# Side-chain chemistry at a nanobody interface with Simkania protein C10

A protein surface rich in carboxylates poses a difficult problem for a binder. Charged groups are well solvated, and covering them is costly unless new polar partners replace the displaced water. The site considered here, on protein C10 from Simkania, combines such groups with nonpolar patches and a few basic residues, spread over helices and a loop.

Target sequence: MSELVQAQTEIFALLKQKEEQLSKIRASAEPLIEKWQKFLGVILPIQIMIIRKYGYAGNQKGLAEFNEKLVKEAQTNPELKKLNEDKWLYLFKTTFGLKEVKSISLEEAQKMTSEIADAMTSEEFLQKIDEVMSNIQEGSMLERRQRLLDVLLPVQMEVMERYGFPGEEGYVQAQRAMMDFFFDPVVIEAAQRAQDTIFKRAKLMG

Starting nanobody sequence: DVQLQASGGGSVQAGGSLRLSCVASQNIENFFSVGWYRQVPGSQRERVALIARKYTLYAGSVEGRFTISRDNAKNSIYLQMNNLKPEDSAVYYCRASGSKVYWGQGTQVTVSS

The two are predicted to dock like this:
């Protein structure tokens, strides 16, 4: 049995033990975008805990390496492919009430991420960040973060819509689909460039 | 489903004003964002003005001239367009985004020199 099949089996079993917690997220009145954030808070600690048992770093770099090997082996291992598909369909149904899990090609993922990064680093958007932050008291990092998230989401979602991911359902689908590509250098560079630029402009660095 | 009915377009001389209206079939407070987009033939739709949460976003080319507003009691979204220019000529669409995205049918704005 592949170590990846073993690891995913353990992850899925632990995630099933969180069914009550995930169902509470689905039942809440919150928008899907906020449900996505709570969902990550449930699944990421479990994924990180298990991949450490299999020799991966217990951080984002280790998770990216694990996901890369998962994607590669699933191309030639039907048991692993089905297990991973079943896991995500279970998670999406349980947490969001969604009946399907969408995918994206690597080429489209690279293009979508690059377009989001271009929009976020445009002078027009950076000036909007300045405007939104103009009346905040110094040292209010939580409020700066919330305002940044509120103003960037519509811009991200406009791009995601063009790639077949409309609305808040599209946002959740796109975020999951992009998880398959966090090992890709083009995707990483675009995401890092955008984050560094907007966090610097919003005074969230340092 | 959600129906959006846009109205208020027409022909106007440069420097003139128009007010667009869009009536939704459901409570517009339930959407993440509401706004106006425009399209000239052969181009992609572009954002003109958007209300998302407590913030508005305007295209740079319309800032200072256009004002978006909404009236939750009437389930209506408005775009006041002042100092209109020929380059503002387009079909204007209202849009509401929540779990899914909904578009109005559009209303033509034509600005003469």
């Amino acid at each position: 049995m592949s170590e990846l099949v073993q690891a995913q089996t353990e992850i899925f079993a632990l995630l099933k033990q969180k069914e009550e917690q995930l169902s509470k997220i689905r039942a809440s009145a919150e928008p899907l975008i906020e449900k996505w954030q709570k969902f990550l808070g449930v699944i990421l600690p479990i994924q990180i805990m298990i991949i450490r048992k299999y020799g991966y770093a217990g951080n984002q770099k280790g998770l990216a390496e694990f996901n890369e090997k998962l994607v590669k082996e699933a191309q030639t291992n039907p048991e692993l492919k089905k297990l991973n598909e079943d896991k995500w369909l279970y998670l999406f149904k349980t947490t969001f009430g969604l009946k399907e899990v969408k995918s994206i090609s690597l080429e489209e993922a690279q293009k979508m991420t690059s377009e989001i990064a271009d929009a976020m680093t445009s002078e027009e958007f950076l000036q909007k960040i300045d405007e939104v932050m103009s009346n905040i008291q110094e040292g209010s990092m939580l409020e700066r973060r919330q305002r940044l998230l509120d103003v960037l989401l519509p811009v991200q979602m406009e791009v995601m819509e063009r790639y077949g991911f409309p609305g808040e359902e599209g946002y959740v689908q796109a975020q999951r689909a992009m998880m398959d590509f966090f090992f890709d250098p083009v995707v990483i560079e675009a995401a890092q460039r955008a984050q560094d630029t907007i966090f610097k402009r919003a005074k969230l660095m340092g | 489903d959600v129906q959006l009915q846009a109205s208020g377009g027409g022909s106007v001389q440069a420097g003139g004003s128009l007010r667009l209206s869009c009536v939704a079939s459901q409570n517009i407070e339930n959407f993440f964002s509401v706004g106006w987009y425009r399209q000239v033939p052969g181009s992609q739709r572009e954002r003109v003005a958007l209300i998302a949460r407590k913030y508005t976003l305007y295209a740079g080319s319309v800032e200072g001239r256009f004002t978006i507003s909404r009236d939750n009691a009437k389930n209506s979204i408005y775009l006041q367009m002042n100092n209109l220019k020929p380059e503002d000529s387009a079909v204007y669409y209202c849009r509401a985004s929540g779990s899914k995205v909904y578009w109005g049918q559009g209303t033509q704005v034509t600005v003469s020199s």

In the starting model, the nanobody's first binding loop (CDR1) placed F32 against target L153, P154 and M157. CDR2 lay beside target R147, D150 and P154, while CDR3 ran along target P166 to E169. Binder R47, R53 and R95 formed salt bridges with acidic side chains.

Each design introduced one or more swaps into the parent, meaning the best design up to that point. Every structure and binding outcome described here was computed, and none was measured.

## 1. L50→A and K100→E

The predicted interaction with the target suffered greatly under L50→A and K100→E. In the parent, binder L50 had grazed target P154 and E158, and binder K100 had rested against target E169. The variant could not be placed reliably. A glutamate near target E169 may have been repelled, but that effect could not be separated from shortening the leucine.

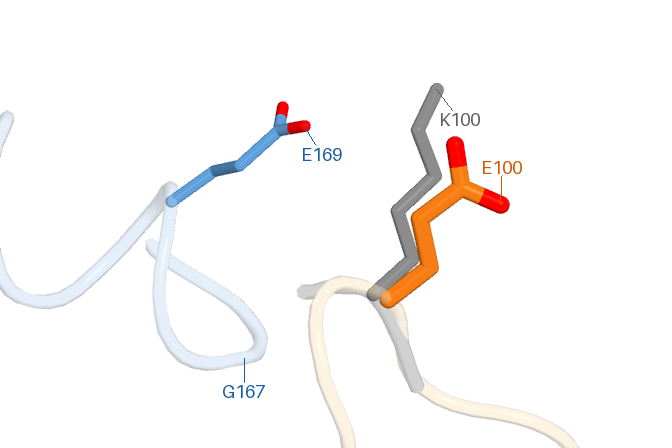
K100→E near target G167 and E169, with the old side chain in gray, the new one in orange and target residues in blue. Only one of the repeated predictions is pictured each time, with dashes for its possible hydrogen bonds; a bond that most other predictions lack is treated as absent in the text.

## 2. L50→N and V101→M

Compared with the parent, the variant carrying L50→N and V101→M was predicted to bind far worse. Binder V101 had lain against target P166, but the new model gave no dependable arrangement. A polar amide beside the nonpolar ring of target P154, or a longer side chain beside target P166, could have been responsible.

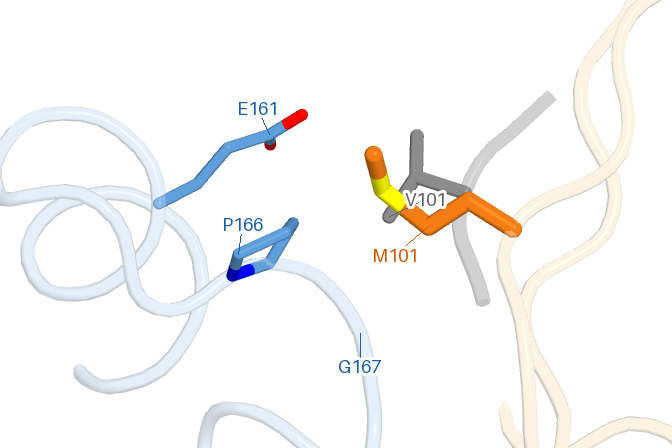
V101→M beside target E161, P166 and G167.

## 3. S99→I and V101→K

For modelled binding, S99→I with V101→K was very harmful. Binder S99 had made backbone hydrogen bonds with target E168 and E169, near the contact between binder V101 and target P166. No trustworthy complex emerged. Branched isoleucine may have disturbed the backbone pairing, or lysine may have been too long for its position despite the acidic surroundings.

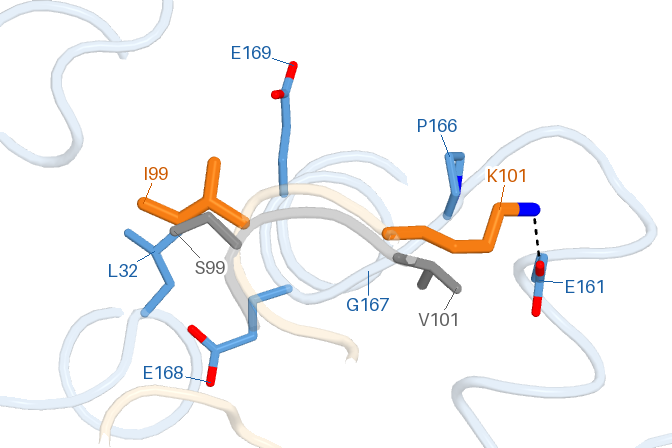
S99→I and V101→K with target L32, E161 and P166 to E169.

## 4. V101→S

V101→S was predicted to leave the nanobody binding more tightly. Serine kept valine's contact with target P166 and added a hydrogen bond to target E161. Binder W103 also gained a hydrogen bond to that glutamate, and binder Y55 came against target V151. A small hydroxyl group probably suited the carboxylate better than valine's methyl groups had. This design became the parent.

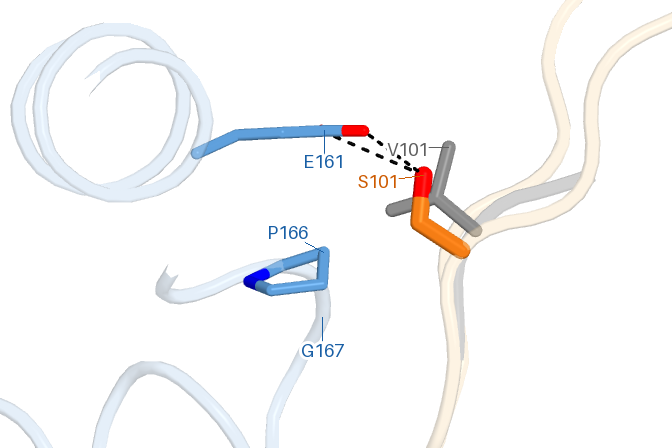
V101→S beside target E161, P166 and G167.

## 5. R53→Y and Y55→N

With R53→Y and Y55→N, the design looked like a much poorer binder in the prediction. Binder R53 had formed salt bridges with target E34 and D150, while binder Y55 had covered target V132, R147, D150 and V151. Neither replacement held a consistent contact. Removing charge pairing and a broad packing surface together probably unanchored CDR2.

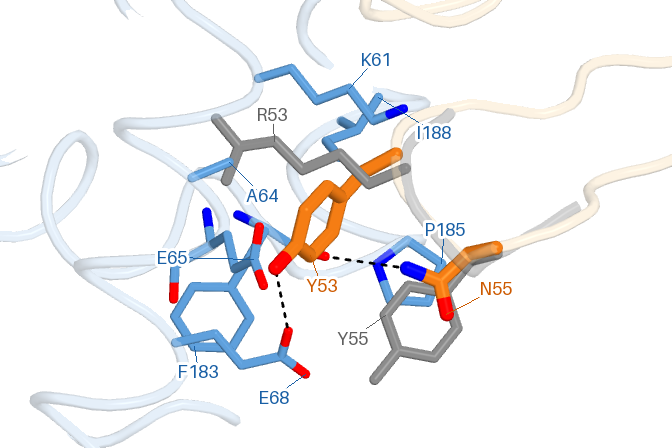
R53→Y and Y55→N, with the parent laid onto the new pose near target K61, E65, E68 and F183.

## 6. G98→S and S99→W

G98→S and S99→W made computed binding weaker. The backbone hydrogen bonds to target E168 and E169 survived, and tryptophan added packing against those residues and target F96. Elsewhere, binder F32, R53 and L57 lost contact with target I33, E34 and P154, respectively. The extra bulk may have altered how the nanobody sat, although neither swap was tested alone.

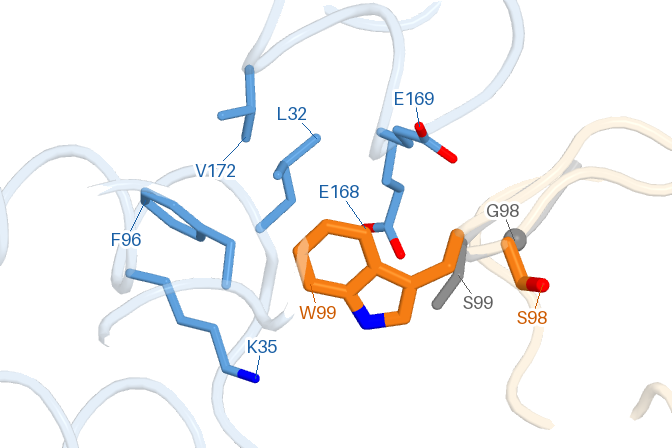
G98→S and S99→W among target L32, F96, E168 and E169.

## 7. F32→Y and G98→D

The modelled interaction suffered severely with F32→Y and G98→D. Binder F32 had occupied a largely nonpolar patch of target I33, L153, P154 and M157, bordered by E168, whose backbone paired with binder G98. The variant's placement was uncertain. Burying a hydroxyl in that patch and bringing an aspartate toward target E168 were both plausible penalties.

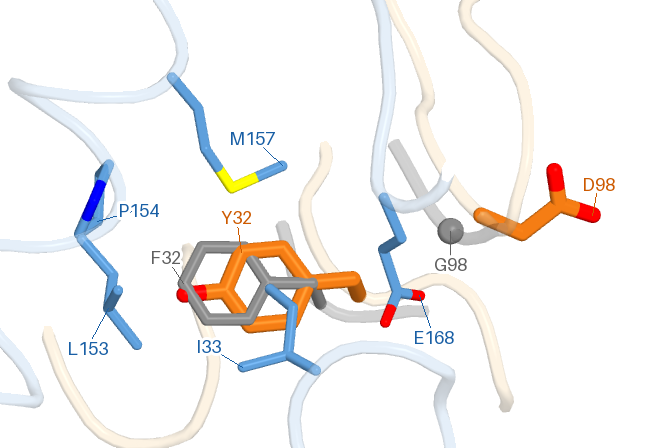
F32→Y and G98→D with target I33, L153, P154, M157 and E168.

## 8. S101→D

Set against the parent, the S101→D variant was judged far worse in predicted binding. Serine had hydrogen-bonded to target E161 and touched target P166, whereas the aspartate variant had no reliable binding geometry. This lone swap exchanged a hydrogen-bond donor for a negative charge, so repulsion from the glutamate was the likely cause.

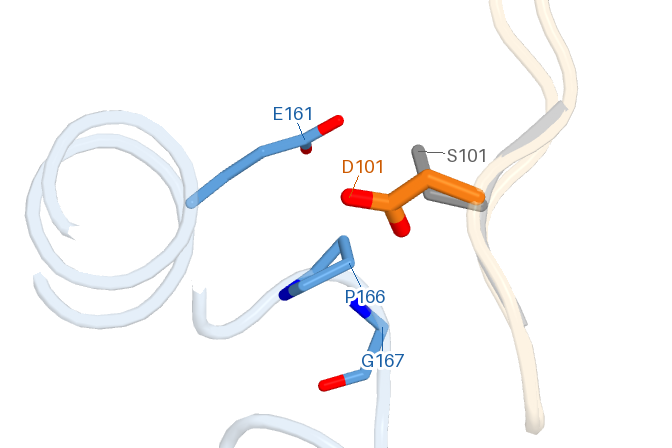
S101→D, with the variant laid onto the parent's pose beside target E161, P166 and G167.

## 9. L50→F

L50→F was highly detrimental to predicted binding. Leucine had sat against target P154, and with phenylalanine the complex could no longer be modelled with confidence. Both side chains are nonpolar, which suggested that shape mattered here and that the rigid ring fitted poorly.

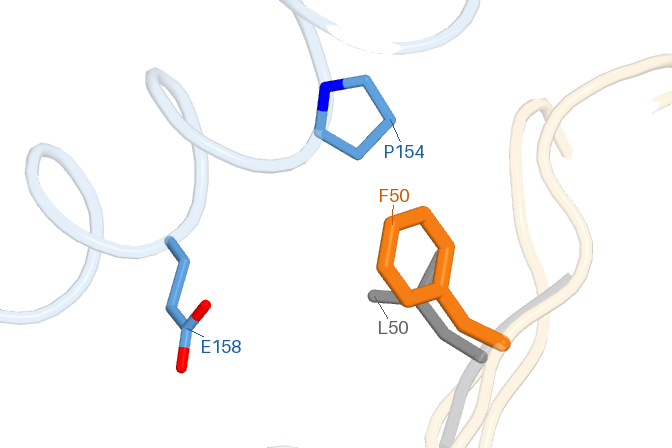
L50→F beside target P154 and E158.

## 10. K100→R and S101→V

K100→R with S101→V was expected to leave the nanobody bound less tightly. Arginine formed a salt bridge with target E169, which lysine had merely leaned on. Valine still touched target P166, but binder positions 101 and 103 lost their hydrogen bonds to target E161, and binder L50 left target P154. Since S101→V reversed the gain isolated in design 4, it was the likelier cause.

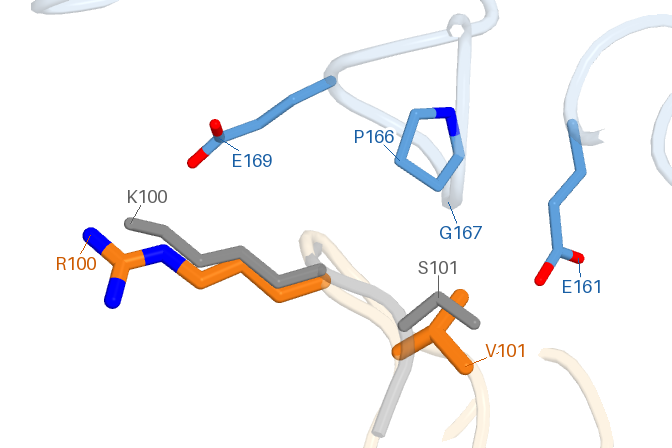
K100→R and S101→V with target E161, P166, G167 and E169.

## 11. S99→D and S101→V

The variant with S99→D and S101→V appeared in the model to be a far worse binder than the parent. Aspartate preserved the backbone pairing with target E168 and E169 but brought its own negative charge close to theirs. Valine touched target E161 and P166, while the hydrogen bonds from binder positions 101 and 103 again disappeared. Repulsion probably compounded that loss.

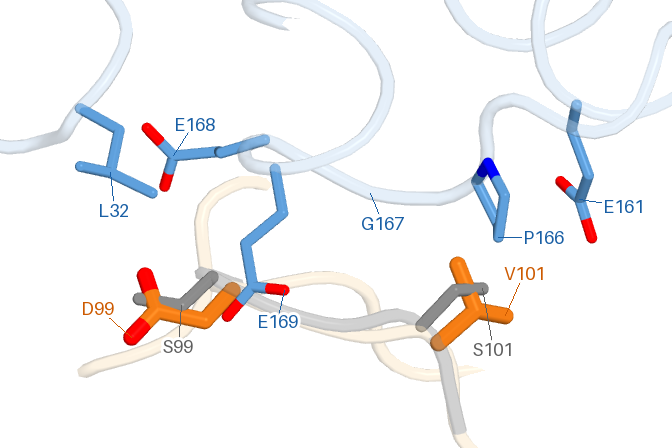
S99→D and S101→V with target L32, E161 and P166 to E169.

## 12. K54→D and Y55→F

Together, K54→D and Y55→F made predicted binding stronger. Binder K54 had stood near the like charge of target R147, and aspartate turned that encounter into a salt bridge. Phenylalanine retained only target V151 from tyrosine's broader footprint. The charge reversal offered the readiest explanation, though it was not isolated.

Binder F32, R53 and L57 lost the same contacts as in design 6, so those losses alone did not decide an outcome. Both swaps were carried forward into the new parent.

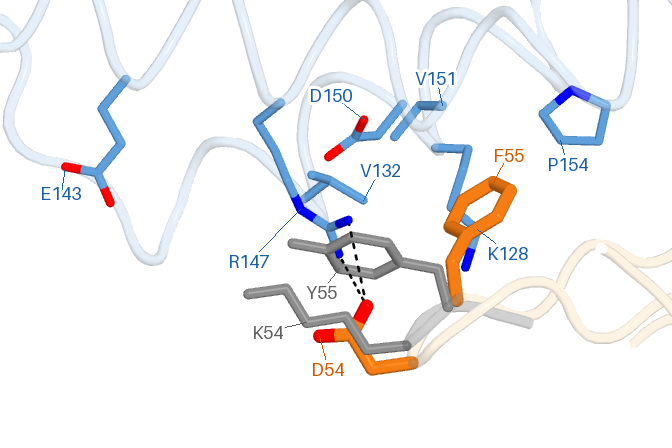
K54→D and Y55→F near target V132, R147, D150 and V151.

## 13. F55→P and S101→A

The computed interaction deteriorated sharply with F55→P and S101→A. Proline touched target D150 as well as V151, and binder F32 regained target I33, but binder D54 now lay near the like charge of target D150. Alanine only brushed target E161, P166 and G167, and lacked serine's hydrogen bond. The missing hydroxyl, a CDR2 backbone constrained by proline, or both could account for the decline.

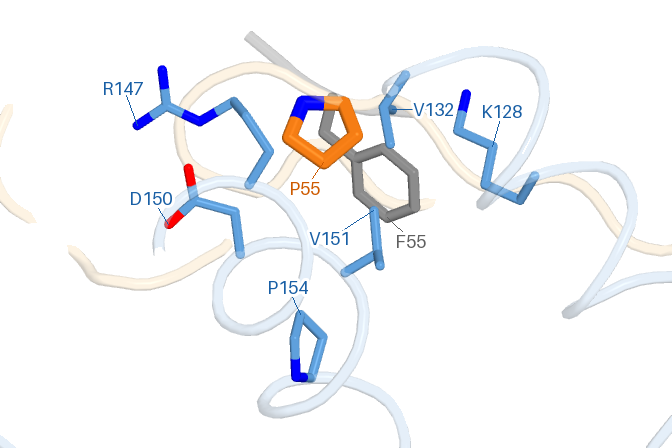
F55→P near target R147, D150, V151 and P154.

## 14. A59→S

The A59→S variant was judged roughly equivalent to the parent in modelled binding. Alanine and serine alike made only glancing contact with target E124, so the added hydroxyl apparently had little to engage at this edge of the interface. The swap was not retained.

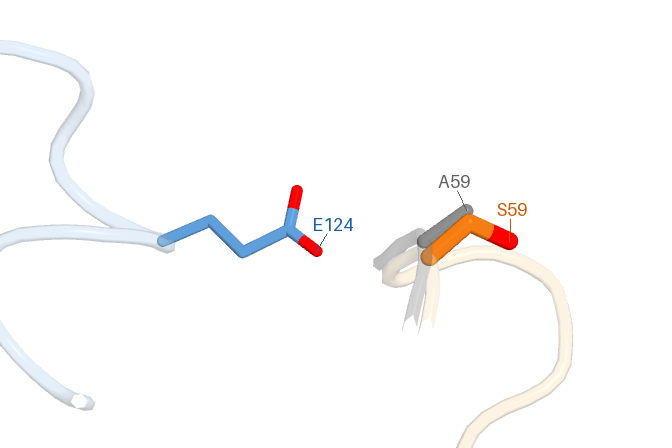
A59→S beside target E124.

## 15. F55→L and S99→R

For predicted binding, F55→L with S99→R was beneficial. Leucine reached target R147 and D150 in addition to V151. Arginine kept the backbone hydrogen bonds to target E168 and E169, formed a salt bridge with the latter and lay against target L32. Its long aliphatic stem and charged tip plausibly suited this mixed surface, although either swap could have supplied the gain. This design became the parent.

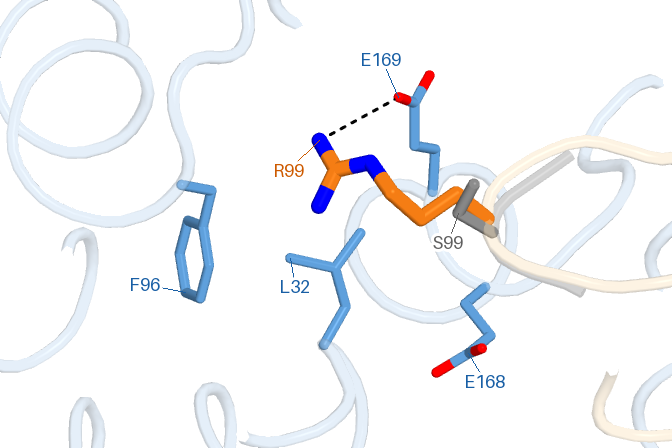
S99→R among target L32, F96, E168 and E169.

## 16. L50→Y and S97→I

According to the prediction, L50→Y and S97→I left the nanobody binding less tightly. Tyrosine stayed against target P154 and hydrogen-bonded to the backbone of target V151, while isoleucine, like serine, scarcely reached target M157 and G167.

Contacts shifted across CDR2. Binder A52 traded target P154 for D150, binder L55 traded target R147 for V132, and binder T56 lost its backbone hydrogen bond to target K128. Binder D54 also approached the negative charge of target D150. Accommodating the ring may have cost more than its hydrogen bond returned.

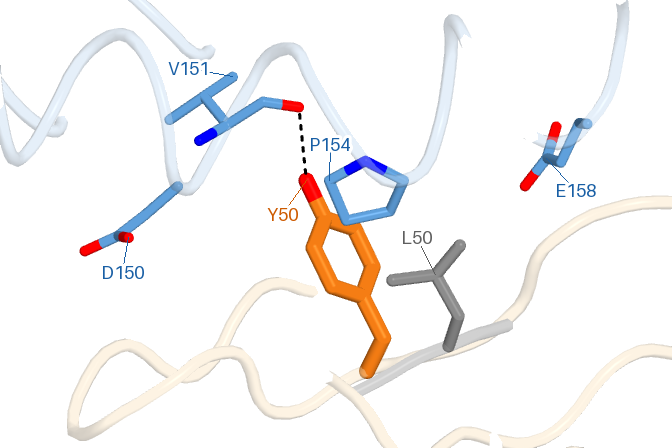
L50→Y with target D150, V151, P154 and E158.

## 17. L55→H and R99→G

As modelled, the variant with L55→H and R99→G looked like a much weaker binder. Leucine's packing around target V151 and arginine's contacts around target E169 vanished, and neither replacement found a lasting partner. The nanobody shifted, losing the salt bridges from binder D54 to target R147 and from binder K100 to target E169. Weakening CDR2 and CDR3 at once probably dislodged it.

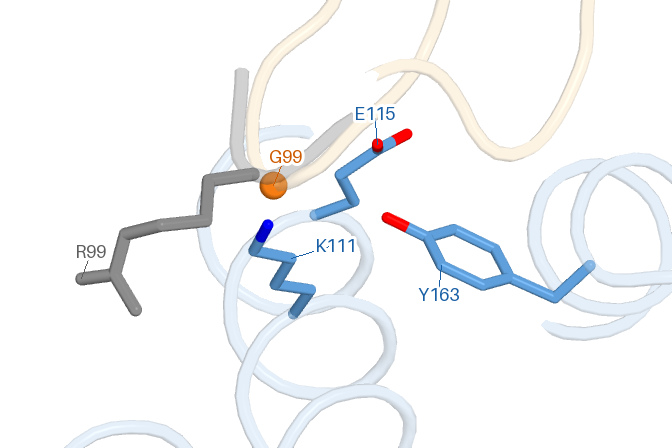
R99→G, with the parent laid onto the new pose near target K111, E115 and Y163.

## 18. L50→H

L50→H made predicted binding much weaker. Histidine touched target P154 as leucine had, while binder L55 gained contact with target V132 and binder D54 drew near target D150. That like-charge approach, or partial burial of a polar ring, may have contributed, but the contacts did not fully explain so large a loss. The parent was kept.

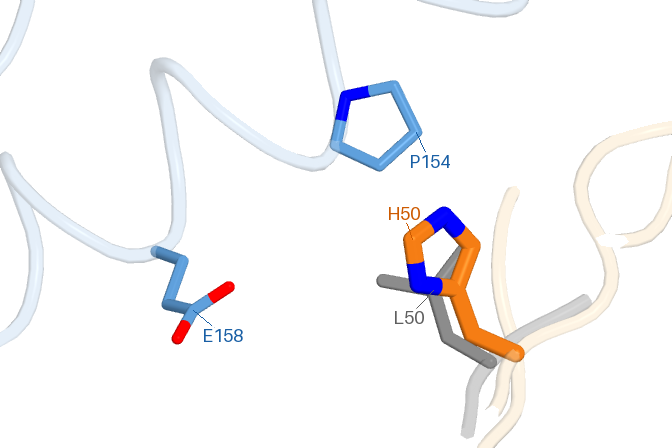
L50→H beside target P154 and E158.

## The resulting nanobody

Design 15 was the best overall, differing from the start by K54→D, Y55→L, S99→R and V101→S. It was predicted to bind far better than the starting nanobody, and its interface was modelled with confidence.

Final sequence: DVQLQASGGGSVQAGGSLRLSCVASQNIENFFSVGWYRQVPGSQRERVALIARDLTLYAGSVEGRFTISRDNAKNSIYLQMNNLKPEDSAVYYCRASGRKSYWGQGTQVTVSS

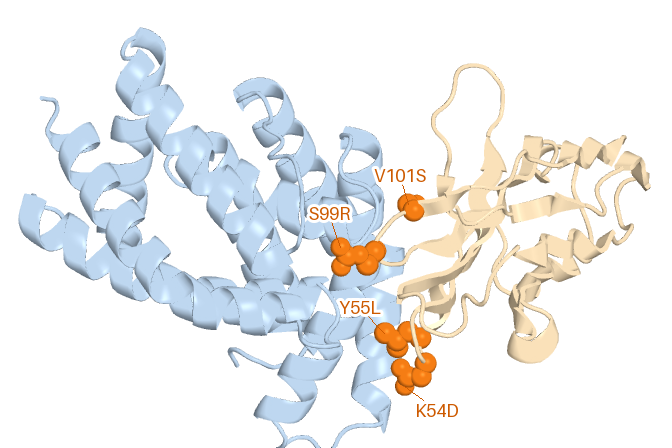
The whole final complex, with the target in pale blue, the binder in pale orange and side chains that differ from the start as orange spheres.

## What the target asks of a binder

The predictions favored a nonpolar center, with binder F32, L50, A52 and L57 gathered around target P154. Leucine was preferred at binder position 50, where phenylalanine and histidine were each harmful alone, and alanine, asparagine and tyrosine appeared only in poorer double swaps. Binder position 55 accommodated tyrosine, phenylalanine or leucine, whereas asparagine, proline and histidine each accompanied a large decline alongside another swap.

Around this center, the models favored charges matched to their immediate neighbors. Binder R47, R53 and R95 paired with target E158, D150 and E161, respectively, and binder R99 and K100 paired with target E169. Beside target R147, the favored designs instead carried an acid, binder D54. In CDR3, they preserved the backbone pairing of binder positions 98 and 99 with target E168 and E169, and placed a small hydrogen-bond donor, S101, where it could join binder W103 in engaging target E161.

The predictions argued against acidic residues at binder positions 98 to 101, rings at position 50, and bulk that gains a local contact while disturbing the rest of the interface.